Researcher: The target is a TIGR03618 family F420-dependent PPOX class oxidoreductase from unclassified Streptomyces, and the sequence may be only one domain of it. The binder is a 94-residue minibinder.

Target: MSRRATPGLSAVARSFLTGPRTATLATLRPDDTPHVTPVRFAFDAATGLVRVTTQAGARKARNVAAGGPAARIALCQADGIRWVTLEGRATVTHDPAHLAEAVRRYTERYRTPPHDPPDLVVIEIAVDRALSLNL
Starting binder: GDARRLLDLLGSLPTDPASRRLRRKVESIVASAKRYAGFDPDAMLVELAELVDMIDDDPELSDEAKARLRGAAYGMAAAFAADPERRREFLREV

Where does the binder sit, and how far can the answers be trusted?

Modeller: The site mixes strand residues (H35, T37, P38, V39, T54, Q55), helix residues (R59, K60, R62, Y106, Y110) and loops, including R40, G57, A58 and the stretch R111 to H115. It is rich in positive charge. The binder covers it with helix 2, helix 3 and the loop between them. Every structure and every binding effect here is computed from models, not measured.

Researcher: Start with E50V on helix 3. Binder E50 H-bonds to target T54 and forms a salt bridge with target K60. If the template acquires this substitution, which way does predicted binding move?

Modeller: Downward, most likely, and a long way. The template stays as it is. The mutant has no reliable pose, so its new contacts can't be read. A likely reason is that valine is nonpolar and can't pair with K60's charge.

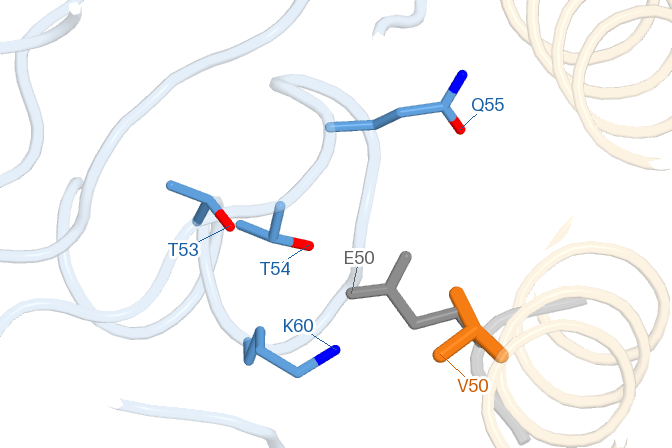
Close-up of E50V, the variant laid onto the earlier design's pose, with the old side chain in gray, the new one in orange and target residues T53, T54, Q55 and K60 in blue. The close-ups each come from a single predicted structure, whose polar contacts are dashed; the description keeps to bonds found in a majority of the models.

Researcher: Same position, same old contacts with T54 and K60, but E50I. Does it weaken predicted binding?

Modeller: Yes, strongly, so the template is unchanged. Again the model settles on no trustworthy pose. Isoleucine is larger than valine but just as nonpolar, which probably suits this polar spot no better.

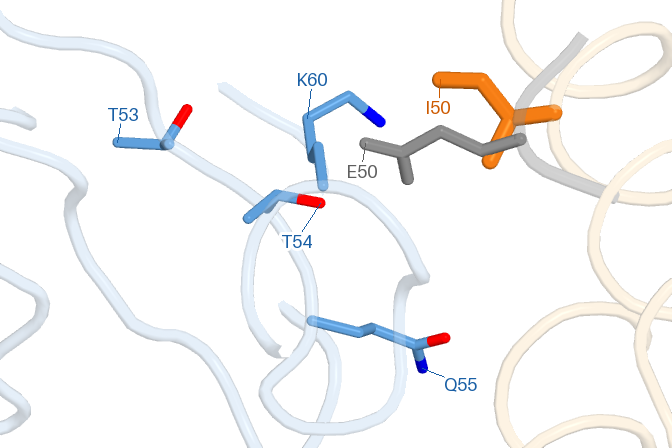
Close-up of E50I, laid onto the earlier design's pose, with target residues T53, T54, Q55 and K60.

Researcher: Next is V46A, also on helix 3. V46 packs against target T22 and V39. Would this count as affinity-maturing in the predictions?

Modeller: No, it erodes predicted affinity, by a large margin, and V46 stays. The mutant's pose is too uncertain to read contacts from. Alanine is smaller, so it probably offers too little nonpolar surface here.

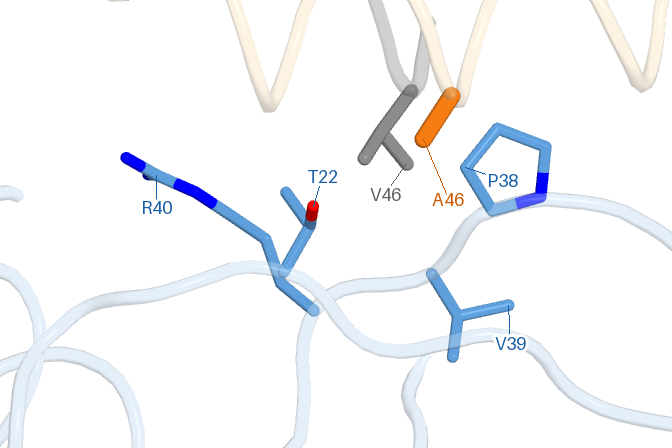
Close-up of V46A, with target residues T22, P38, V39 and R40.

Researcher: Now a triple, S32R/E47Q/G75V. S32 on helix 2 H-bonds to and packs on target H115, E47 on helix 3 packs on H115, and G75 on helix 4 has no steady target contact. Is the set deleterious to predicted binding?

Modeller: No; it is predicted to be advantageous, and all three substitutions enter the template. R32 H-bonds to the backbone of P113 and P114 and packs on P114 and H115. Q47 keeps its packing on H115 and adds an H-bond. V75 still touches nothing steadily. Elsewhere, R21 loses its packing on G57 and R24 its salt bridge with D119. Arginine's longer reach may help, but the three came together, so none can be credited alone.

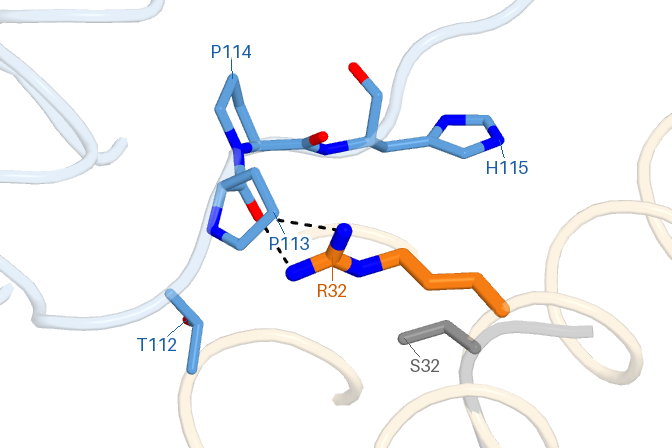
Close-up of S32R, with target residues T112, P113, P114 and H115.

Researcher: On that template, K25L. K25, on helix 2, H-bonds to target Q55. Gain, loss or no change in predicted binding?

Modeller: Gain, and L25 joins the template. Leucine packs on Q55 instead of H-bonding to it. Further off, binder Y36 and D40 now pack on T112 and D40 also H-bonds to it, while R32 keeps its H-bond to the backbone of P113 but loses the one to P114. The swap at Q55 looks modest, so the improvement may owe more to those shifts near T112.

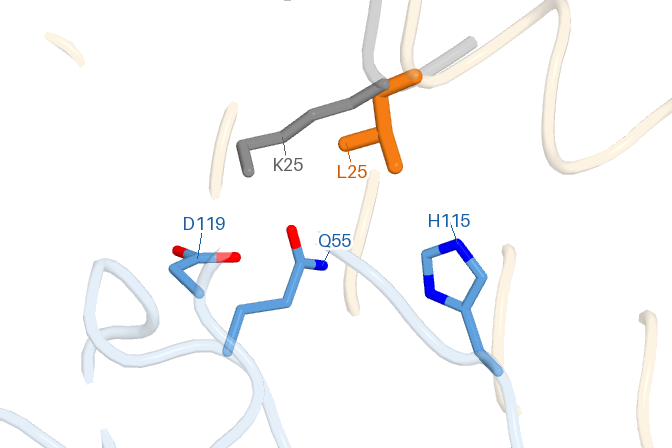
Close-up of K25L, with target residues Q55, H115 and D119.

Researcher: Back to position 50 with E50S. In this template E50 H-bonds to T54 and Q55, packs on A58 and pairs with K60. Does serine help or harm predicted binding?

Modeller: Neither, really; the prediction is about level, and the template keeps E50. S50 only grazes Q55 and K60. R32 gains an H-bond to T112, and Q47 loses its H-bond to H115. The lost contacts would suggest a penalty, so they don't explain the result. Serine is at least still polar, which may be why it is tolerated.

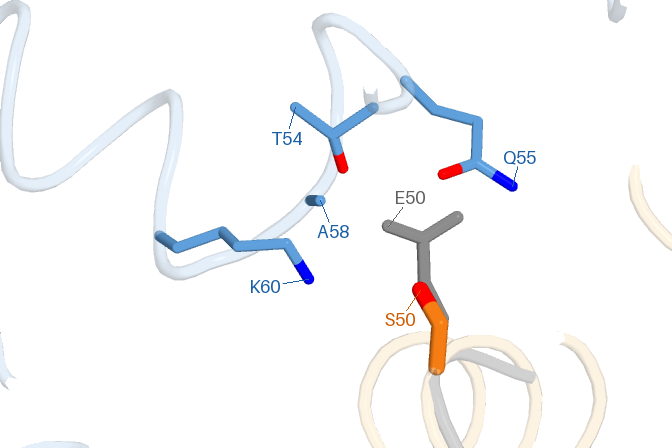
Close-up of E50S, with target residues T54, Q55, A58 and K60.

Researcher: And E50I again, now on the improved template, where E50 has those same four partners? Which direction for predicted binding?

Modeller: Downward, most likely, though less steeply than in the starting design. E50 stays. This time there is a pose to read: I50 makes only marginal contact with T54, Q55, A58 and K60. D53 gains an H-bond to the backbone of R59 and M54 packs on G57, but R32 loses packing on P114, D40 on T112 and D57 on R59. A nonpolar side chain beside a lysine is the likely problem.

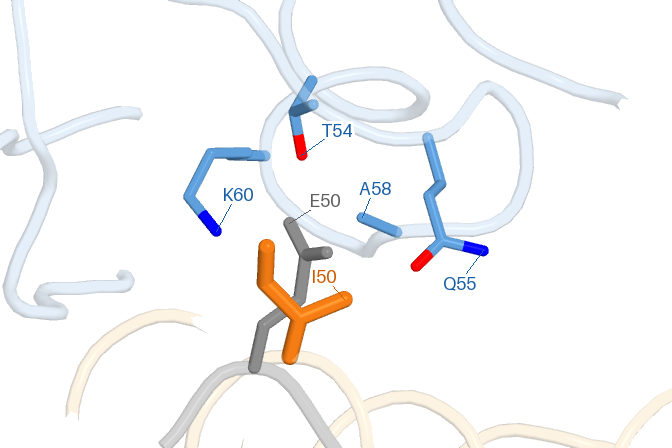
Close-up of E50I in the newer template, with target residues T54, Q55, A58 and K60.

Researcher: Another triple, Y36L/D40Q/A43Q. Y36 at the end of helix 2 packs on T112 and P113. Binder D40, in the loop, has a salt bridge with target R40 and an H-bond and packing on T112. A43 on helix 3 is only marginally near R40 and Y106. Does the set weaken predicted binding?

Modeller: Yes, by a large margin, and none of it is kept. L36 just grazes T112. Q40 H-bonds to target R40 and to the backbone of Y110, and still packs on T112. Q43 H-bonds to R40 and Y106 and packs on R40. So H-bonds are gained, yet the prediction falls. Glutamine carries no charge to pair with R40, which may matter, but the three can't be separated.

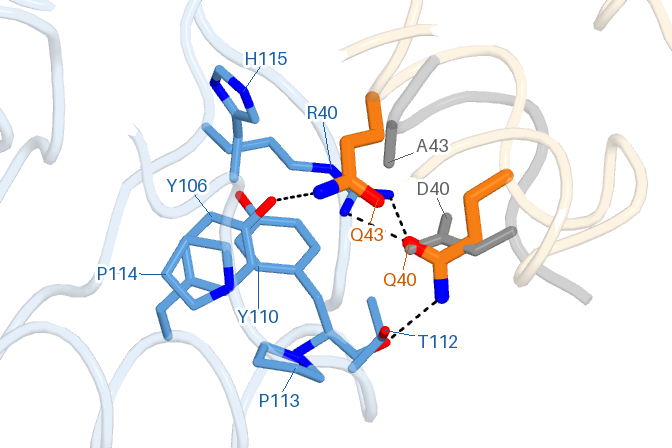
Close-up of D40Q and A43Q, with target residues R40, Y106, Y110, T112, P113, P114 and H115.

Researcher: Y36R alone, then. Y36 packs on T112 and P113. Would it be affinity-maturing in the model?

Modeller: No, it erodes predicted affinity heavily, and Y36 stays. R36 finds no steady target contact, R32 no longer packs on P114, and D40 no longer packs on T112. The likely cost is the aromatic ring's packing.

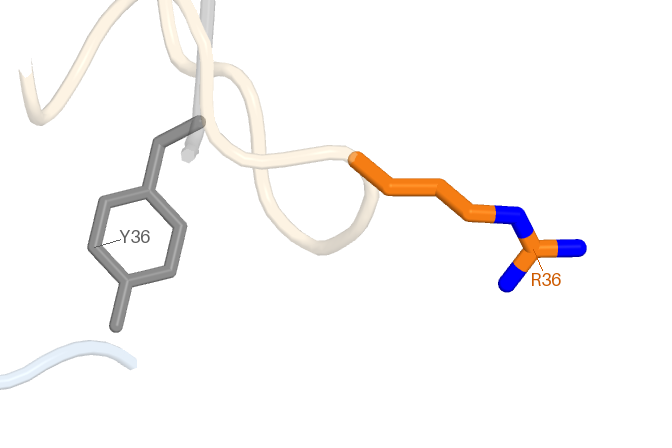
Close-up of Y36R, the old binder laid onto the new pose, with no target residue close enough to be drawn.

Researcher: E50R reverses the charge at position 50, where E50 touches T54, Q55, A58 and K60. Is it deleterious to predicted binding?

Modeller: Yes, severely, so the template holds. No dependable pose emerges. Arginine would put a positive charge near K60, and like charges repel, which is the probable reason.

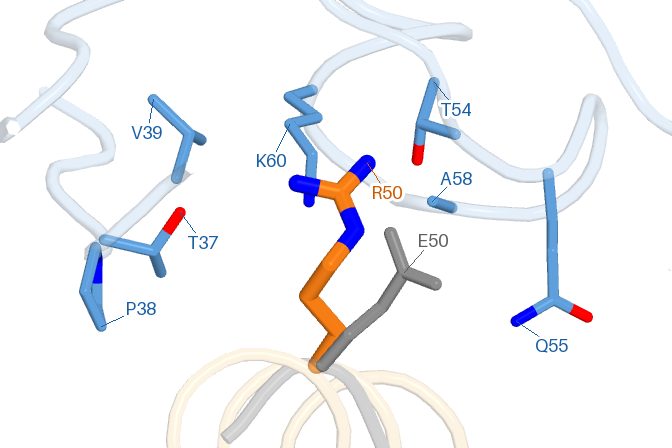
Close-up of E50R, laid onto the earlier design's pose, with target residues T37, P38, V39, T54, Q55, A58 and K60.

Researcher: Y36N removes the same packing on T112 and P113 but adds no charge. Gain, loss or no change, as predicted?

Modeller: Loss, a clear one though not as large as with arginine. The template keeps Y36. N36 hardly reaches T112, and D40 loses both its H-bond and its packing there. Asparagine is smaller and has no ring, so it probably can't fill tyrosine's place.

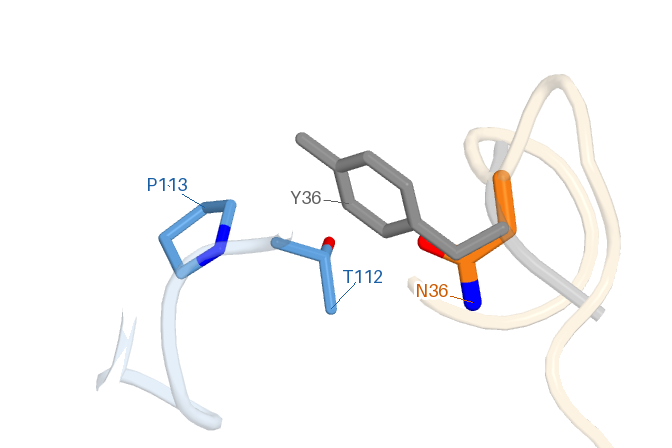
Close-up of Y36N, with target residues T112 and P113.

Researcher: D57N, on helix 3. D57 packs on target R59 and forms salt bridges with R59 and R62. Does it help or harm predicted binding?

Modeller: It harms it, plainly, and D57 is retained. N57 has only slight contact with the two arginines. R32 gains an H-bond to T112, while Q47 loses its H-bond to H115. Asparagine is neutral, so the likely cause is the loss of both salt bridges.

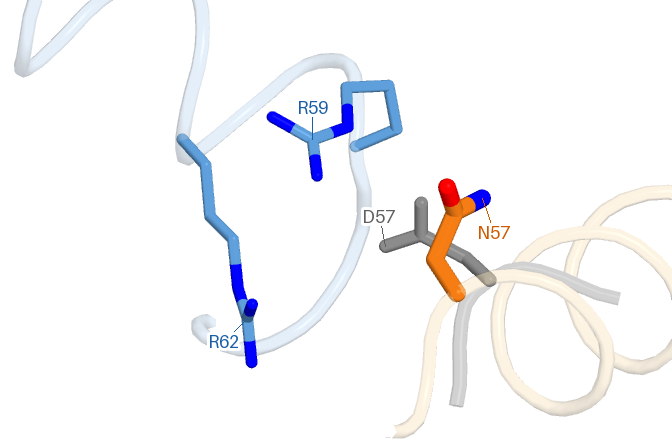
Close-up of D57N, with target residues R59 and R62.

Researcher: I29V, on helix 2. I29 packed on H115 in the starting design but has no steady target contact in this template. Which way does predicted binding move?

Modeller: Upward, most likely, and V29 joins the template. V29 makes no steady contact either. The one change at the interface is V46, which now also packs on target R40. The contacts don't really explain the gain.

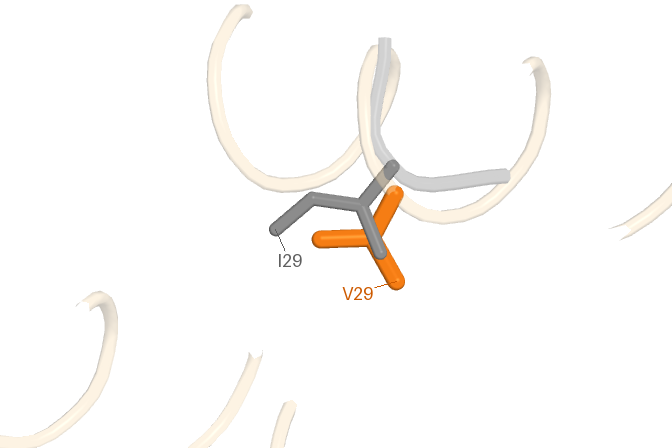
Close-up of I29V, with no target residue close enough to be drawn.

Researcher: F39A/D40S/M54A on that template. F39 packs on target R111, D40 holds R40 and T112, and M54 on helix 3 packs on Q55. Does this weaken predicted binding?

Modeller: Yes, greatly, and nothing is carried forward. A39 just brushes T112, while S40 and A54 hold nothing steadily. Q47 loses its H-bond to H115, and E50 its H-bond to Q55 and packing on A58. All three replacements are smaller, which fits the lost contacts, but the shares are unknown.

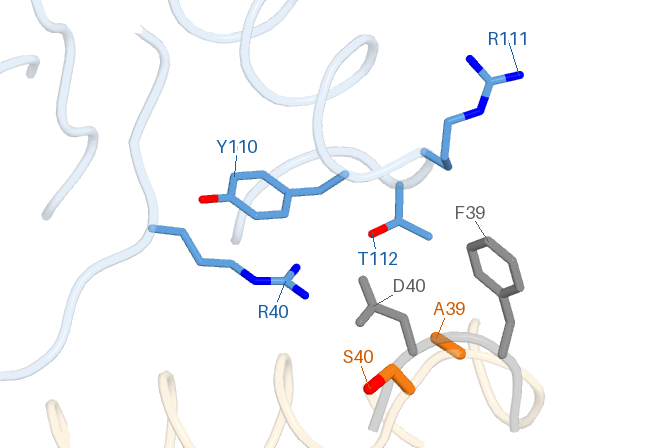
Close-up of D40S and F39A, with target residues R40, Y110, R111 and T112.

Researcher: M54R by itself, replacing the packing on Q55. Affinity-maturing, by prediction?

Modeller: No, predicted affinity drops sharply, and M54 stays. R54 H-bonds to Q55 and packs on A58, but E50 loses its H-bond to Q55 and its packing on A58. A charged side chain in place of a nonpolar one probably disturbs its neighbour more than it contributes.

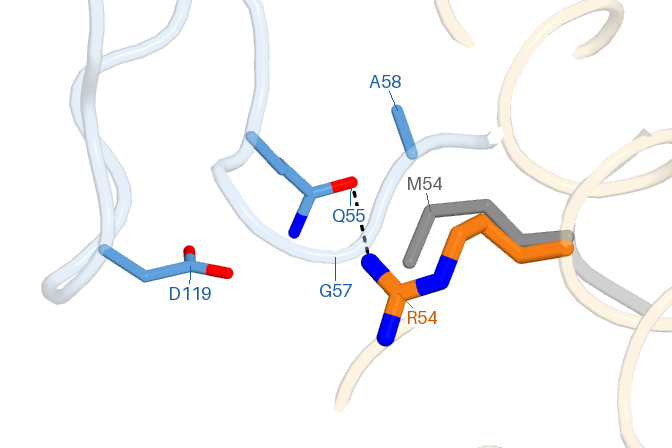
Close-up of M54R, with target residues Q55, G57, A58 and D119.

Researcher: D42E/E50L/D57Y, all on helix 3. D42 lies marginally near target R40, E50 contacts T54, Q55, A58 and K60, and D57 pairs with R59 and R62. Deleterious to predicted binding?

Modeller: Yes, very much so, and the template stands. There is no convincing pose to interpret. Two of the three substitutions remove a negative charge that faces positive target residues, a likely cause, though the set can't be divided.

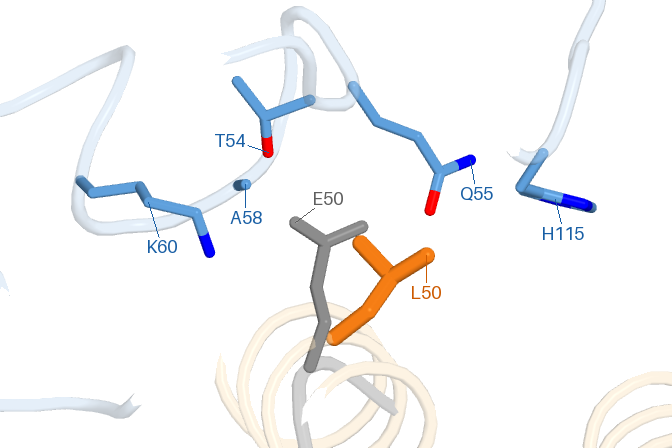
Close-up of E50L, with target residues T54, Q55, A58, K60 and H115.

Researcher: L25F/F39M/D42E. L25 now makes slight contact with Q55, F39 packs on R111, and D42 is marginal to R40. Gain, loss or no change in the prediction?

Modeller: Loss, a plain one, so all three are dropped. F25 does pack on Q55, H115 and P117, M39 packs on T112, and E42 stays marginal. But Q47 loses its H-bond to H115, E50 loses Q55 and A58, and binder R32, though H-bonded to T112, sits near target R40. That like-charge pairing may contribute; the extra packing at 25 doesn't rescue the set.

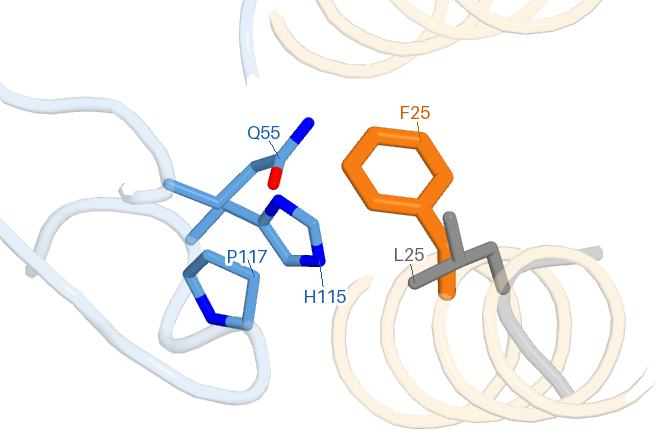
Close-up of L25F, with target residues Q55, H115 and P117.

Researcher: Y36F/D40F/M54Y brings in aromatics. Y36 packs on T112 and P113, D40 holds R40 and T112, and M54 packs on Q55. Help or harm to predicted binding?

Modeller: Harm, and a lot of it; the template is kept. F36 still packs on T112, and Y54 packs on Q55 and G57 and H-bonds to D119 and the backbone of G57. F40, however, has no steady contact, and D53 no longer packs on H35. Phenylalanine can't form a salt bridge with R40, a plausible cause within an unseparated set.

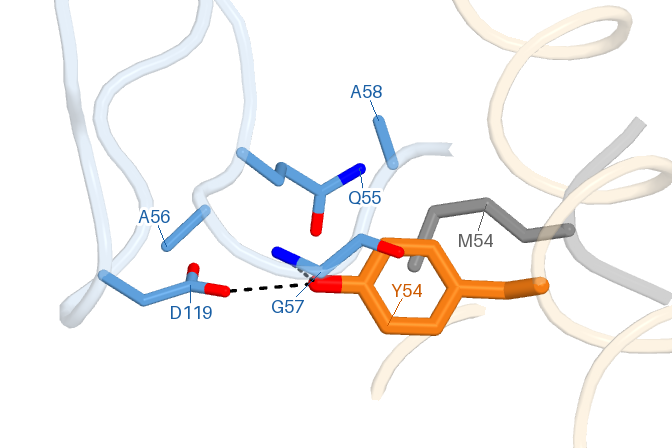
Close-up of M54Y, with target residues Q55, A56, G57, A58 and D119.

Researcher: D40E keeps the charge. D40 has the salt bridge with R40 plus the H-bond and packing on T112. Which direction for predicted binding?

Modeller: Downward, most likely, and far. D40 remains. E40 keeps the salt bridge and the packing but loses the H-bond to T112, and V46 shifts its packing from R40 to T22. Glutamate is longer, so size may matter as well as charge, though the fall looks bigger than these contacts explain.

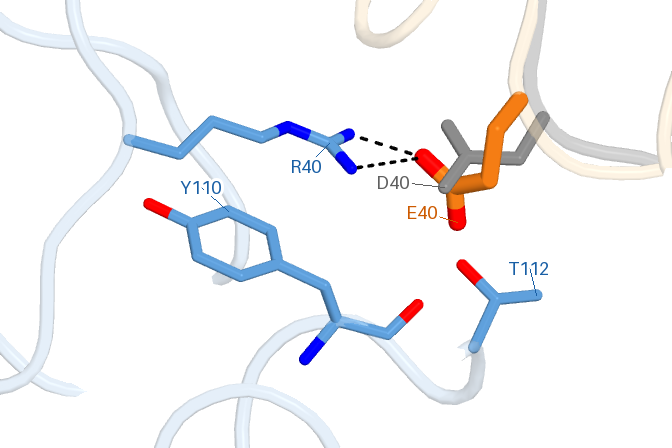
Close-up of D40E, with target residues R40, Y110 and T112.

Researcher: Which design comes out on top?

Modeller: The template carrying S32R/E47Q/G75V, K25L and I29V. It is predicted to bind far better than the starting design, with a confident modelled interface.

Final binder: GDARRLLDLLGSLPTDPASRRLRRLVESVVARAKRYAGFDPDAMLVQLAELVDMIDDDPELSDEAKARLRGAAYVMAAAFAADPERRREFLREV

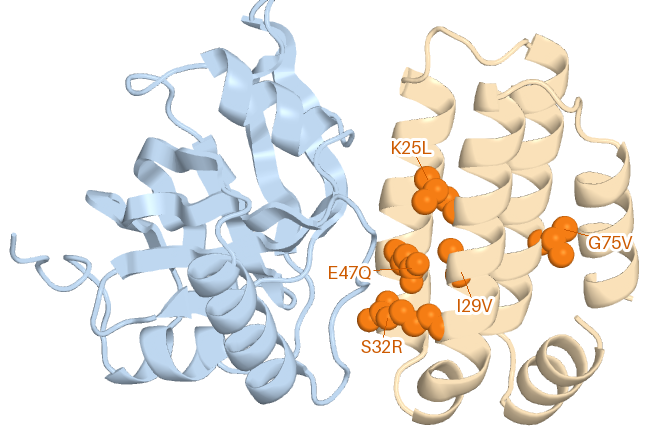
The whole final complex, target in pale blue and binder in pale orange, with side chains that differ from the start as orange spheres.

Researcher: What does this target want from a binder?

Modeller: The predictions favor negative charge against its basic patches. Keep aspartate at 57 for R59 and R62, and at 40 for R40 and T112, where even glutamate is predicted to lose. At 50, glutamate meets K60, T54 and Q55; serine is predicted to be tolerated, but avoid nonpolar side chains and arginine. At 36, keep tyrosine against T112 and P113, since arginine and asparagine each fare worse. At 46, valine is favored over alanine, and at 54, methionine over arginine.

Other lessons are looser. Leucine at 25 and valine at 29 are each predicted to help, the latter without a visible reason. Arginine at 32 and glutamine at 47 make sensible contacts around P113 to H115, but were tried only together with G75V. F39 packs on R111, yet was changed only in sets. A49 and D53, which contact P38, H35 and T37, were never varied, so their importance is untested. And a new contact is no guarantee: several mutants gain H-bonds or packing and are still predicted to bind worse.